Substitutions in a minibinder designed against a CENP-V/GFA domain protein

How can a helical binder match a surface built largely from loops, where acidic and basic side chains lie among aromatic rings and exposed backbone? This site, on a CENP-V/GFA domain-containing protein from Rhodobacterales, poses that problem: polar groups that lose their water on binding need new partners. Every structure and binding outcome described here comes from prediction, and none from measurement.

Target sequence: MPSEATGKTYTARCYCGASRLTLSAAPLTAAFCHCADCRRWTGAPVGAFVAFEATALQTDLGPGVSHSPGVARWNCSKCGSPLAATFDYLPGQVYVPIGILDQAAEIAPEHHCHSQSALPWLHIHDGLPHDAGSARERLNAANKDPSE

Starting binder sequence: GGEEEEEDREFLREVAKEYVKEMRELVKNYPELKPLFEELKEDLYAYIEKILYRHAYIEDKKQRLREAEEKLEHAADYAEWKLEKGIEEVKKQ

Predicted starting complex, target first:
């Protein structure tokens, strides 16, 4: 969509309002992630994240916290809200929980990651593609222009 | 410790062996990358102990192993990415 490719600003804020993010480019993609790490980090039965080019993030978050190789996460220091995550094996990308974006209603997930880990009582009927485990190739493809 | 922990460790080592096979195949034509491959392989096996520690509190064995295996998959994704970066650097030279 032309409006997603040109000039639109996306904004996020934590529960308490002390942390704010500004993203200066359209999302690369959005996804549900059923993995246990995403559930434990967010406290939700499934994670839902928007991928942006890392250079789109206009906010200096400082260093993230890492508990796994190549994974950094940021939370609001005042209220604890999850703010962003990066994965070295998904280079050039920053992931923002859909639920903190002011434009959340405009950004629908396009696929599911780690579906083999989905909670058995959680039923999402959307017809989207599923990766049983990691969606690394799909997510990296969303960040690349294959014509180049 | 314990018999159950040893069973979990063995399961995770078997899973890691499959990832190591994939890593070895990825760099088989790049002997310059053998030291990096050996380092990442060793790191992956060593990470199993951290995984075991972080999941020890989960009493249900099926859930514990599923979550542990998923954590190992994330670590393997990191290792494979490091090898792919190494291949890109060798190709530039």
């Amino acid at each position: 969509m032309p409006s997603e490719a040109t000039g639109k600003t996306y904004t996020a804020r934590c529960y308490c309002g002390a942390s704010r993010l500004t993203l200066s480019a359209a999302p690369l993609t959005a996804a549900f992630c059923h993995c246990a790490d995403c559930r434990r980090w967010t406290g939700a039965p499934v994670g839902a994240f928007v991928a942006f080019e890392a250079t789109a993030l206009q906010t200096d978050l400082g260093p993230g916290v890492s508990h796994s190789p190549g994974v950094a996460r940021w939370n609001c220091s005042k209220c604890g809200s999850p703010l962003a995550a990066t994965f070295d094996y998904l280079p050039g990308q920053v992931y923002v929980p859909i639920g903190i974006l002011d434009q959340a209603a405009e950004i629908a997930p396009e696929h599911h990651c780690h579906s083999q880990s989905a909670l058995p009582w959680l039923h999402i009927h959307d017809g989207l593609p599923h990766d049983a485990g990691s969606a690394r190739e799909r997510l990296n493809a969303a960040n690349k222009d294959p014509s180049e | 410790g314990g018999e159950e922990e040893e069973e979990d460790r063995e399961f995770l080592r078997e899973v890691a062996k499959e990832y190591v096979k994939e890593m070895r195949e990825l760099v088989k034509n790049y002997p310059e990358l053998k030291p990096l491959f050996e380092e990442l392989k060793e790191d992956l096996y060593a990470y199993i102990e951290k995984i075991l520690y972080r999941h020890a509190y989960i009493e249900d064995k099926k859930q514990r192993l599923r979550e542990a295996e998923e954590k190992l998959e994330h670590a393997a994704d990191y290792a494979e990415w490091k090898l792919e970066k190494g291949i890109e650097e060798v190709k530039k030279q």

The starting binder meets the site mainly through helix 3, from Glu67 to Glu84, with further contacts from Tyr47 and Arg54 in helix 2 and Tyr57 in a loop. Each variant is made from, and compared with, the running best, which is initially this design.

His74→Thr/Trp81→His, both in helix 3, leaves predicted performance about level, and the starting design is kept. Binder His74 hydrogen-bonds to target Tyr89 and rests against His114, whereas threonine only grazes the site. His81 preserves the tryptophan's hydrogen bond to the target Asp88 backbone and its contacts with Asp88 and Tyr89, and adds Pro91. Both rings carry an NH donor, which may let one stand in for the other.

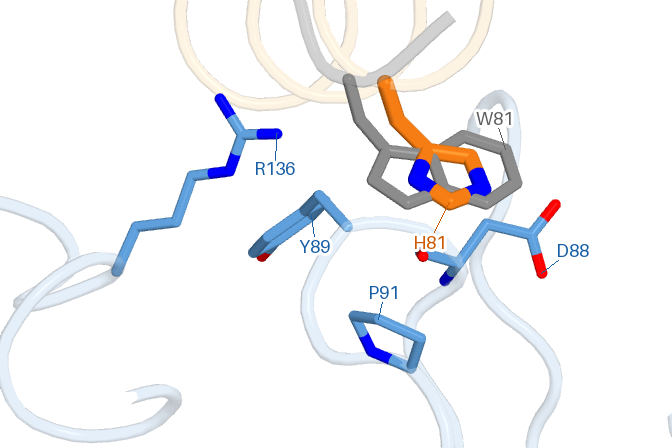
Trp81→His, with the old side chain in gray, the new one in orange and target Asp88, Tyr89, Pro91 and Arg136 in blue. Dashes in these pictures mark polar contacts in a single prediction; only those that persist from model to model count as bonds in the text.

Glu84→Ser, in helix 3, underperforms in silico. The glutamate forms a salt bridge with target Arg136, and the variant cannot be placed on the target with confidence. Serine probably lacks both the charge and the reach for this pairing.

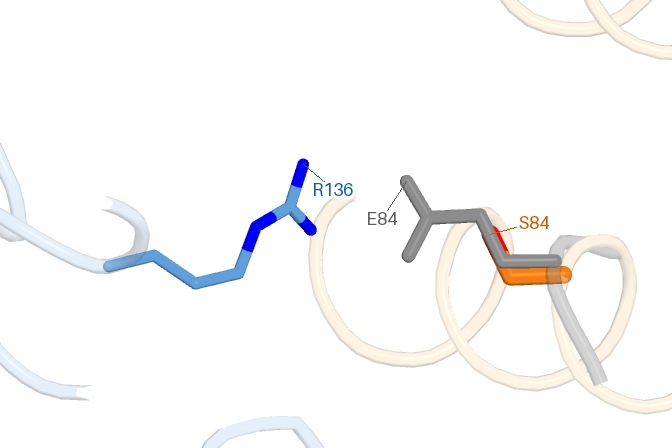
Glu84→Ser beside target Arg136.

Leu40→Phe/Trp81→Glu gives a predicted loss. Binder Leu40, in helix 2, has no persistent target contact, while Trp81 lies against target Asp88 and Tyr89. No reliable binding mode emerges. A carboxylate near Asp88 could be repelled, but the larger side chain at position 40 might also disturb the binder.

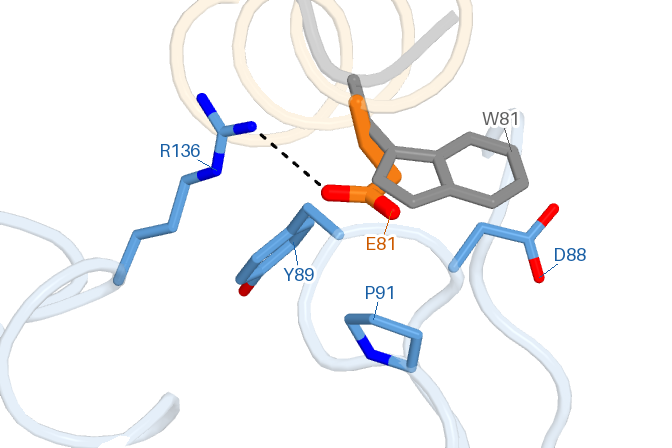
Trp81→Glu with target Asp88, Tyr89, Pro91 and Arg136.

With Glu70→Thr, in helix 3, the prediction is essentially unchanged, so the starting design stays. Threonine still touches target Cys35 but gives up the packing against Ala36 and the hydrogen bonds to its backbone and to Ser117. Those bonds may do little more than repay the cost of stripping water from the glutamate.

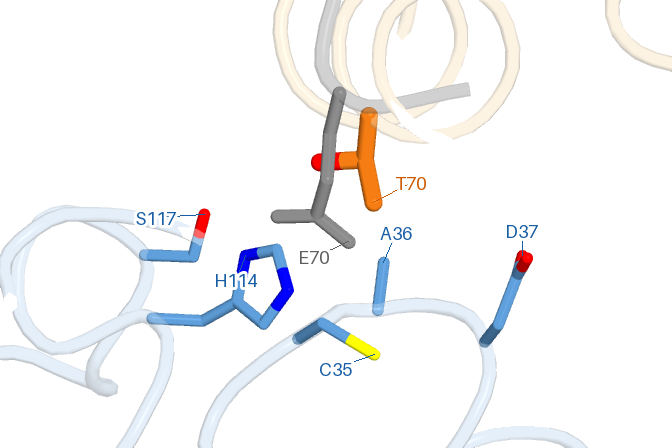
Glu70→Thr among target Cys35, Ala36, Asp37, His114 and Ser117.

His55→Tyr/Asp77→Phe outperforms the starting design in silico and becomes the running best. Tyr55, in helix 2, only brushes target Asp37. In helix 3, Phe77 keeps the aspartate's contacts with target Tyr89 and Arg136 and replaces its hydrogen bond to Ser134 with packing. A phenyl ring plausibly suits a patch flanked by tyrosine and arginine, although neither substitution is tested alone. Elsewhere, binder His74 shifts its packing from target His114 to Tyr89, and binder Tyr57 and Glu73 lose their respective hydrogen bonds to target Arg40 and the Ser134 backbone.

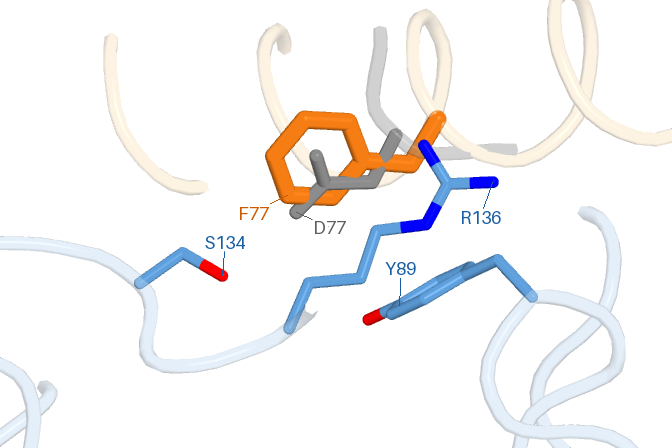
Asp77→Phe with target Tyr89, Ser134 and Arg136.

Glu70→Gln/His74→Leu brings a large predicted loss. In the running best, Glu70 hydrogen-bonds to target Ser117 and the Ala36 backbone, and His74 to target Tyr89. The variant has no dependable placement. Leucine cannot hydrogen-bond through its side chain, but both sets of bonds were lost separately before without evident harm, so shape or the combination may be responsible.

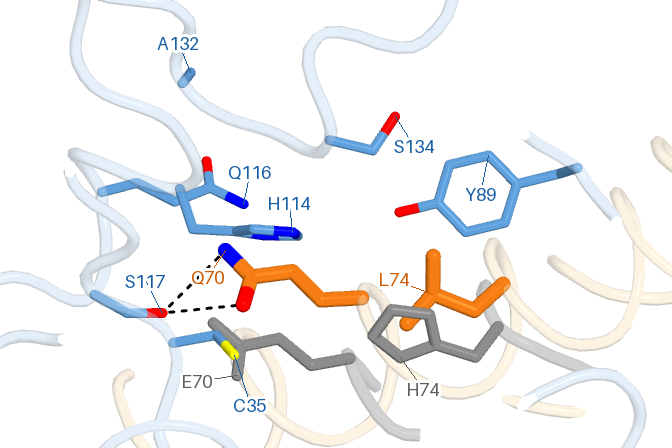
Glu70→Gln/His74→Leu with nearby target residues, including Cys35, Tyr89, His114 and Ser117.

Arg54→Thr/Tyr78→Phe underperforms by a wide margin in silico. Threonine loses the arginine's hydrogen bond to the target His67 backbone, while Phe78, in helix 3, covers target Pro69, Gly70 and Asp88 as tyrosine does. The binder shifts, however, separating its Phe77 from target Ser134 and Arg136 and breaking its Glu80 salt bridge to Arg136. New contacts with target Arg40 and Ala135 apparently do not compensate. Either substitution could cause the movement.

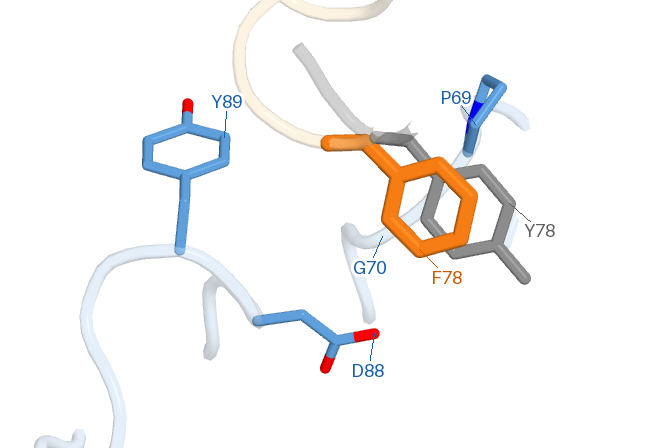
Tyr78→Phe with target Pro69, Gly70, Asp88 and Tyr89.

For Glu73→Leu/Phe77→Tyr, the result is a large predicted loss. Position 73, in helix 3, only skims target His114 with either side chain. Tyr77 stays against target Tyr89 and Ser134 but loses Arg136. Binder His74 also stops packing against Tyr89, while binder Tyr57 regains its bond to target Arg40. The added hydroxyl may fit poorly, though removing Glu73 could matter as much.

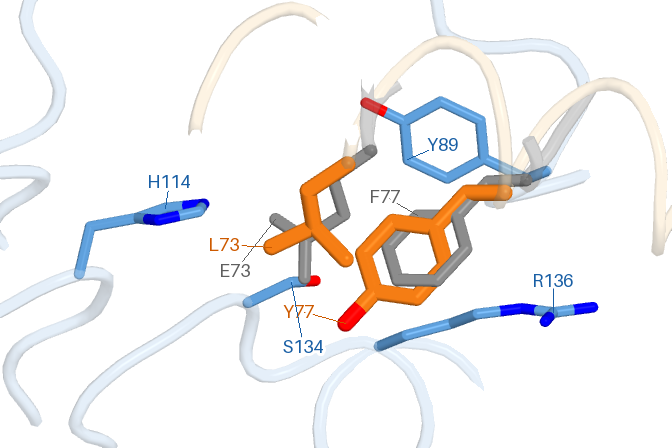
Glu73→Leu/Phe77→Tyr near target Tyr89, His114, Ser134 and Arg136.

Arg54→Glu/Ala68→Leu yields a predicted gain, and both substitutions join the running best. The contacts do not explain it. Glu54 gives up the hydrogen bond to the target His67 backbone, position 68 in helix 3 has no lasting target contact before or after, and binder His74 loses its packing against target Tyr89. An effect on the binder's own stability or overall charge is possible.

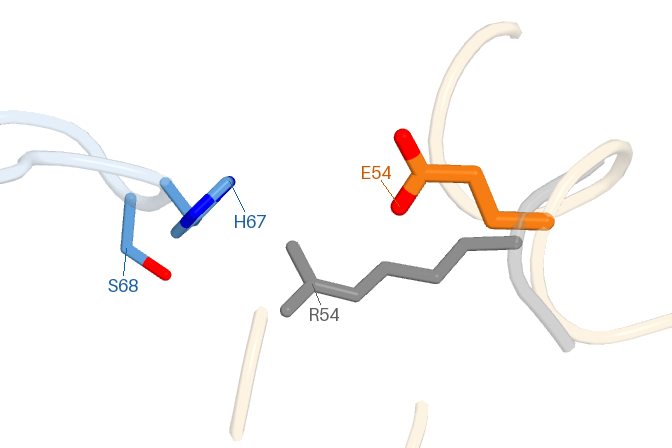
Arg54→Glu beside target His67 and Ser68.

Glu70→Leu/Trp81→Lys falls far behind the running best in silico. Leucine cannot reproduce the glutamate's hydrogen bonds to target Ala36 and Ser117, and lysine lacks the flat ring that lies against target Asp88 and Tyr89. The modelled complex is too uncertain to show which change matters more.

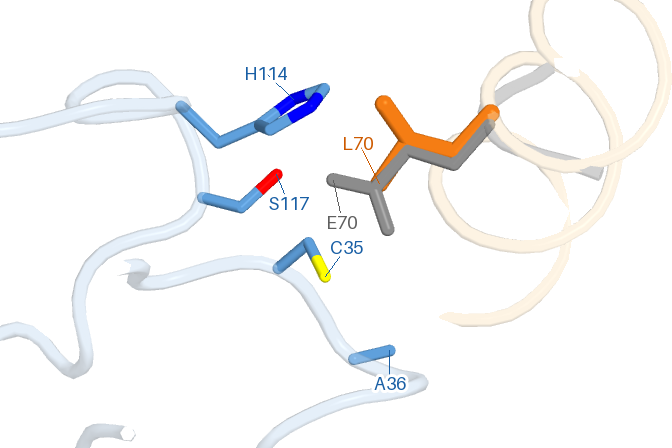
Glu70→Leu, with the variant laid onto the earlier design's pose, near target Cys35, Ala36, His114 and Ser117.

His74→Glu produces a predicted gain and is carried forward. In the preceding design, the histidine touches target Phe87 and hydrogen-bonds to Tyr89. Glutamate keeps a hydrogen bond to Tyr89 and now packs against both that residue and target Val71. As the only substitution, it accounts for the gain. A carboxylate is a strong acceptor for a tyrosine hydroxyl, and this bond, together with the new packing, seems to outweigh the nearby negative charge of target Asp37.

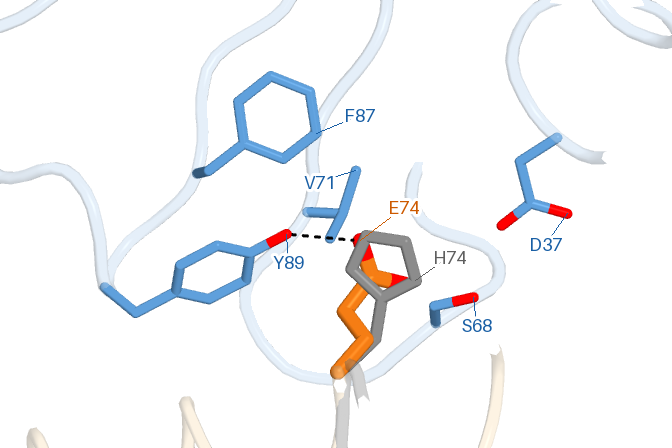
His74→Glu among target Asp37, Ser68, Val71, Phe87 and Tyr89.

Glu74→Val/Phe77→Thr underperforms in silico. Valine removes the like-charge pairing with target Asp37, but forfeits the Tyr89 hydrogen bond and scarcely reaches Val71. Thr77 retains target Tyr89 while losing Ser134 and Arg136. Binder Arg66 also parts from target Gln116, and binder Glu80 from Arg136. These short, β-branched residues probably fill the interface less well, and both are weaker helix formers.

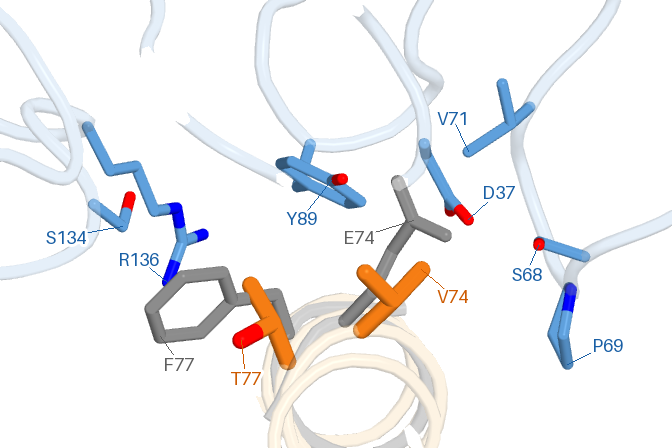
Glu74→Val/Phe77→Thr with surrounding target residues, including Val71, Tyr89, Ser134 and Arg136.

Gln63→Leu/Glu80→Gln, both in helix 3, registers a predicted loss. Position 63 gives up only a glancing contact with target Arg40. At position 80, the salt bridge to target Arg136 becomes a hydrogen bond from a neutral amide. Since glutamine is close to glutamate in size, the missing charge is a reasonable explanation, though Leu63 may contribute.

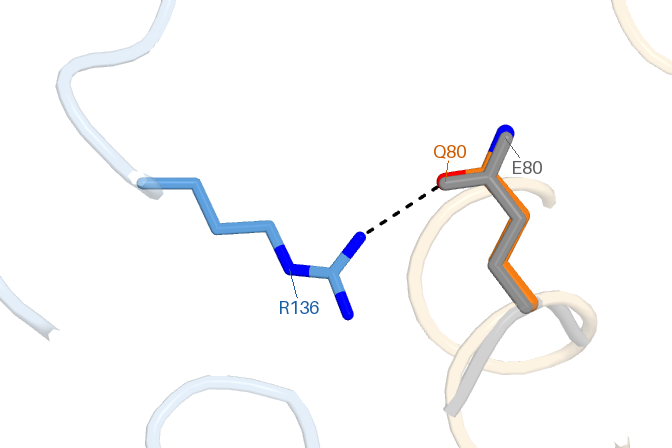
Glu80→Gln beside target Arg136.

Glu67→Asp/Glu80→Tyr underperforms heavily in silico. The shorter Asp67 keeps the salt bridge to target Arg40 but no longer rests on Ala36, and Tyr80 trades the salt bridge to target Arg136 for contact with Leu139. The binder moves, gaining contacts with target His67, Arg40 and Asp37 while its Arg66 leaves target Gln116 and its Glu74 leaves target Val71. Altering contacts at both ends of the interface may unseat the helix.

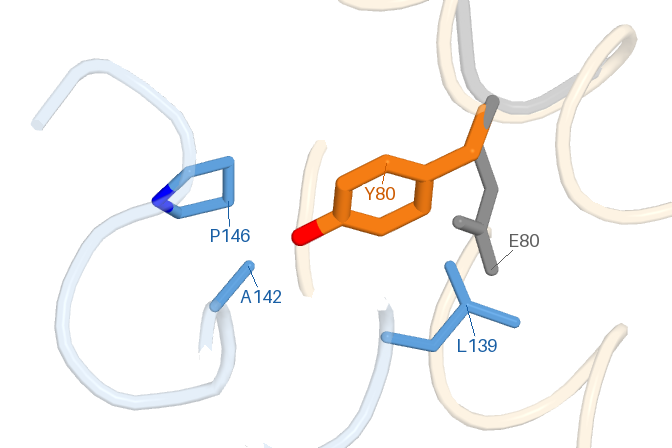
Glu80→Tyr, with the old binder laid onto the new pose, near target Leu139, Ala142 and Pro146.

Glu73→Asn on its own causes a large predicted loss. The glutamate makes only marginal contact with target His114 and Ser134, and asparagine makes none that persists, a difference too small to explain the result. The lost charge or asparagine's low helix propensity could be involved.

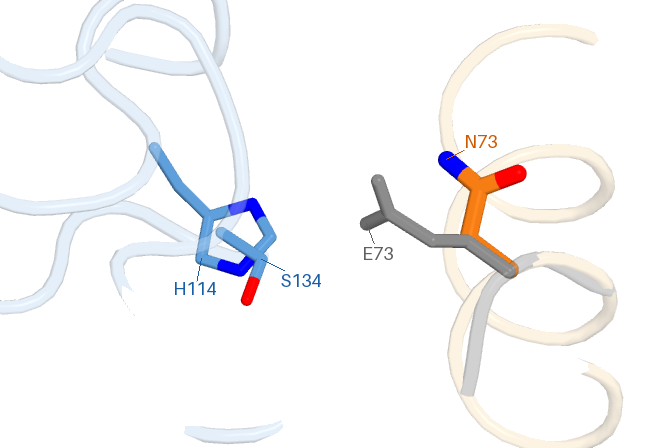
Glu73→Asn with target His114 and Ser134.

With Glu54→Leu/Glu80→Ser, the design fares far worse in silico. Position 54 loses just a faint contact with target His67, whereas Ser80 hardly reaches target Arg136 and cannot form the salt bridge. This agrees with the other replacements of Glu80, although each comes with a second substitution.

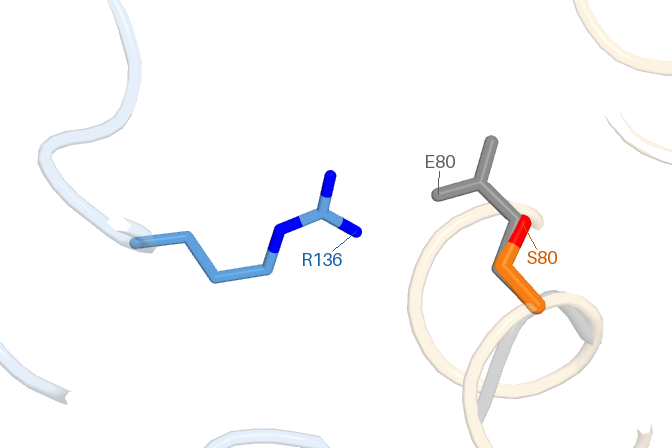
Glu80→Ser beside target Arg136.

Trp81→Lys/Glu84→Met leads to a large predicted loss. It removes both the ring that lies against target Asp88 and Tyr89 and a carboxylate paired with target Arg136, and no trustworthy arrangement of the complex results. The earlier Glu84→Ser variant suggests that losing the acid explains at least part of the decline.

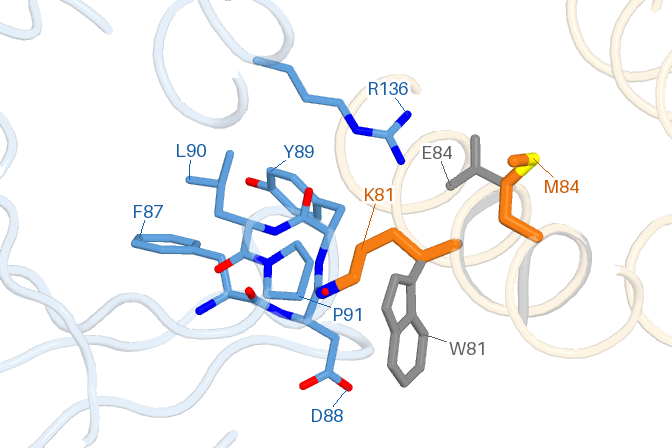
Trp81→Lys/Glu84→Met, with the variant laid onto the earlier design's pose, near target residues including Asp88, Tyr89 and Arg136.

Glu70→Ser/Glu74→Tyr strongly underperforms in silico. The original glutamates hydrogen-bond to target Ala36, Ser117 and Tyr89, and without them the binder's position is unresolved. Because threonine is tolerated at position 70 in the starting design, a bulky ring in place of Glu74 is the likelier cause, but this variant does not separate the two.

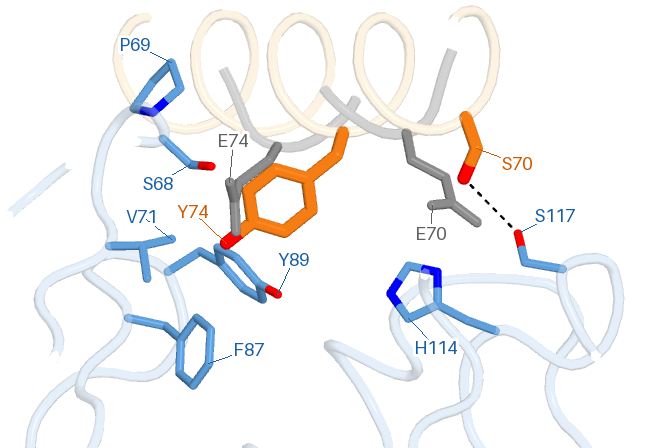
Glu70→Ser/Glu74→Tyr with target residues including Val71, Phe87, Tyr89, His114 and Ser117.

The best design overall carries Arg54→Glu/His55→Tyr/Ala68→Leu/His74→Glu/Asp77→Phe. It far outperforms the starting design in silico, and its interface is predicted with confidence.

Final binder sequence: GGEEEEEDREFLREVAKEYVKEMRELVKNYPELKPLFEELKEDLYAYIEKILYEYAYIEDKKQRLRELEEKLEEAAFYAEWKLEKGIEEVKKQ

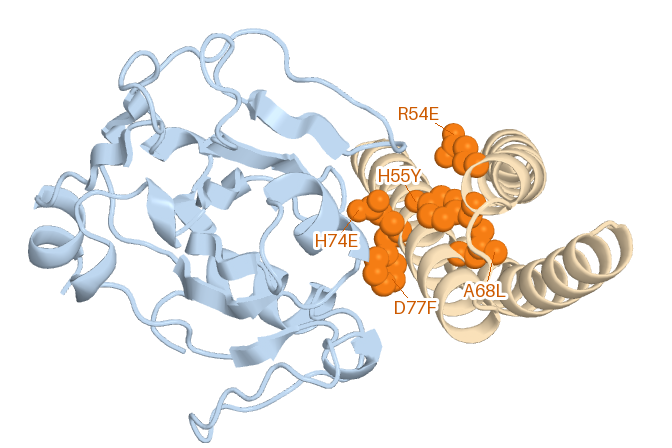
The whole final complex, with the target in pale blue, the binder in pale orange and side chains that differ from the start as orange spheres.

The predictions favor a binder helix that combines aromatic side chains with well-placed acids. Around target Tyr89, they favor glutamate at binder position 74 to accept a hydrogen bond, phenylalanine at 77 to span Tyr89, Ser134 and Arg136, and a ring with an NH donor at 81 to meet the target Asp88 backbone. Glutamates at binder positions 80 and 84 pair with target Arg136, with the more direct evidence at 84. Toward the other end, binder Glu67 and Lys71 pair with target Arg40 and Asp37, and binder Arg66 touches target Gln116. Binder Tyr47 and Tyr78 cover target Pro69. These latter contacts are retained but not tested individually.

Binder position 70 accepts glutamate or, in the starting design, threonine. Glu73 and the Glu54/Leu68 pair are favored despite little or no target contact. The predictions argue against neutralizing the acids facing target Arg136 and against asparagine at 73. With less certainty, since the evidence comes from paired substitutions, they also disfavor charged residues at 81, leucine, valine or tyrosine at 74, and threonine or tyrosine at 77.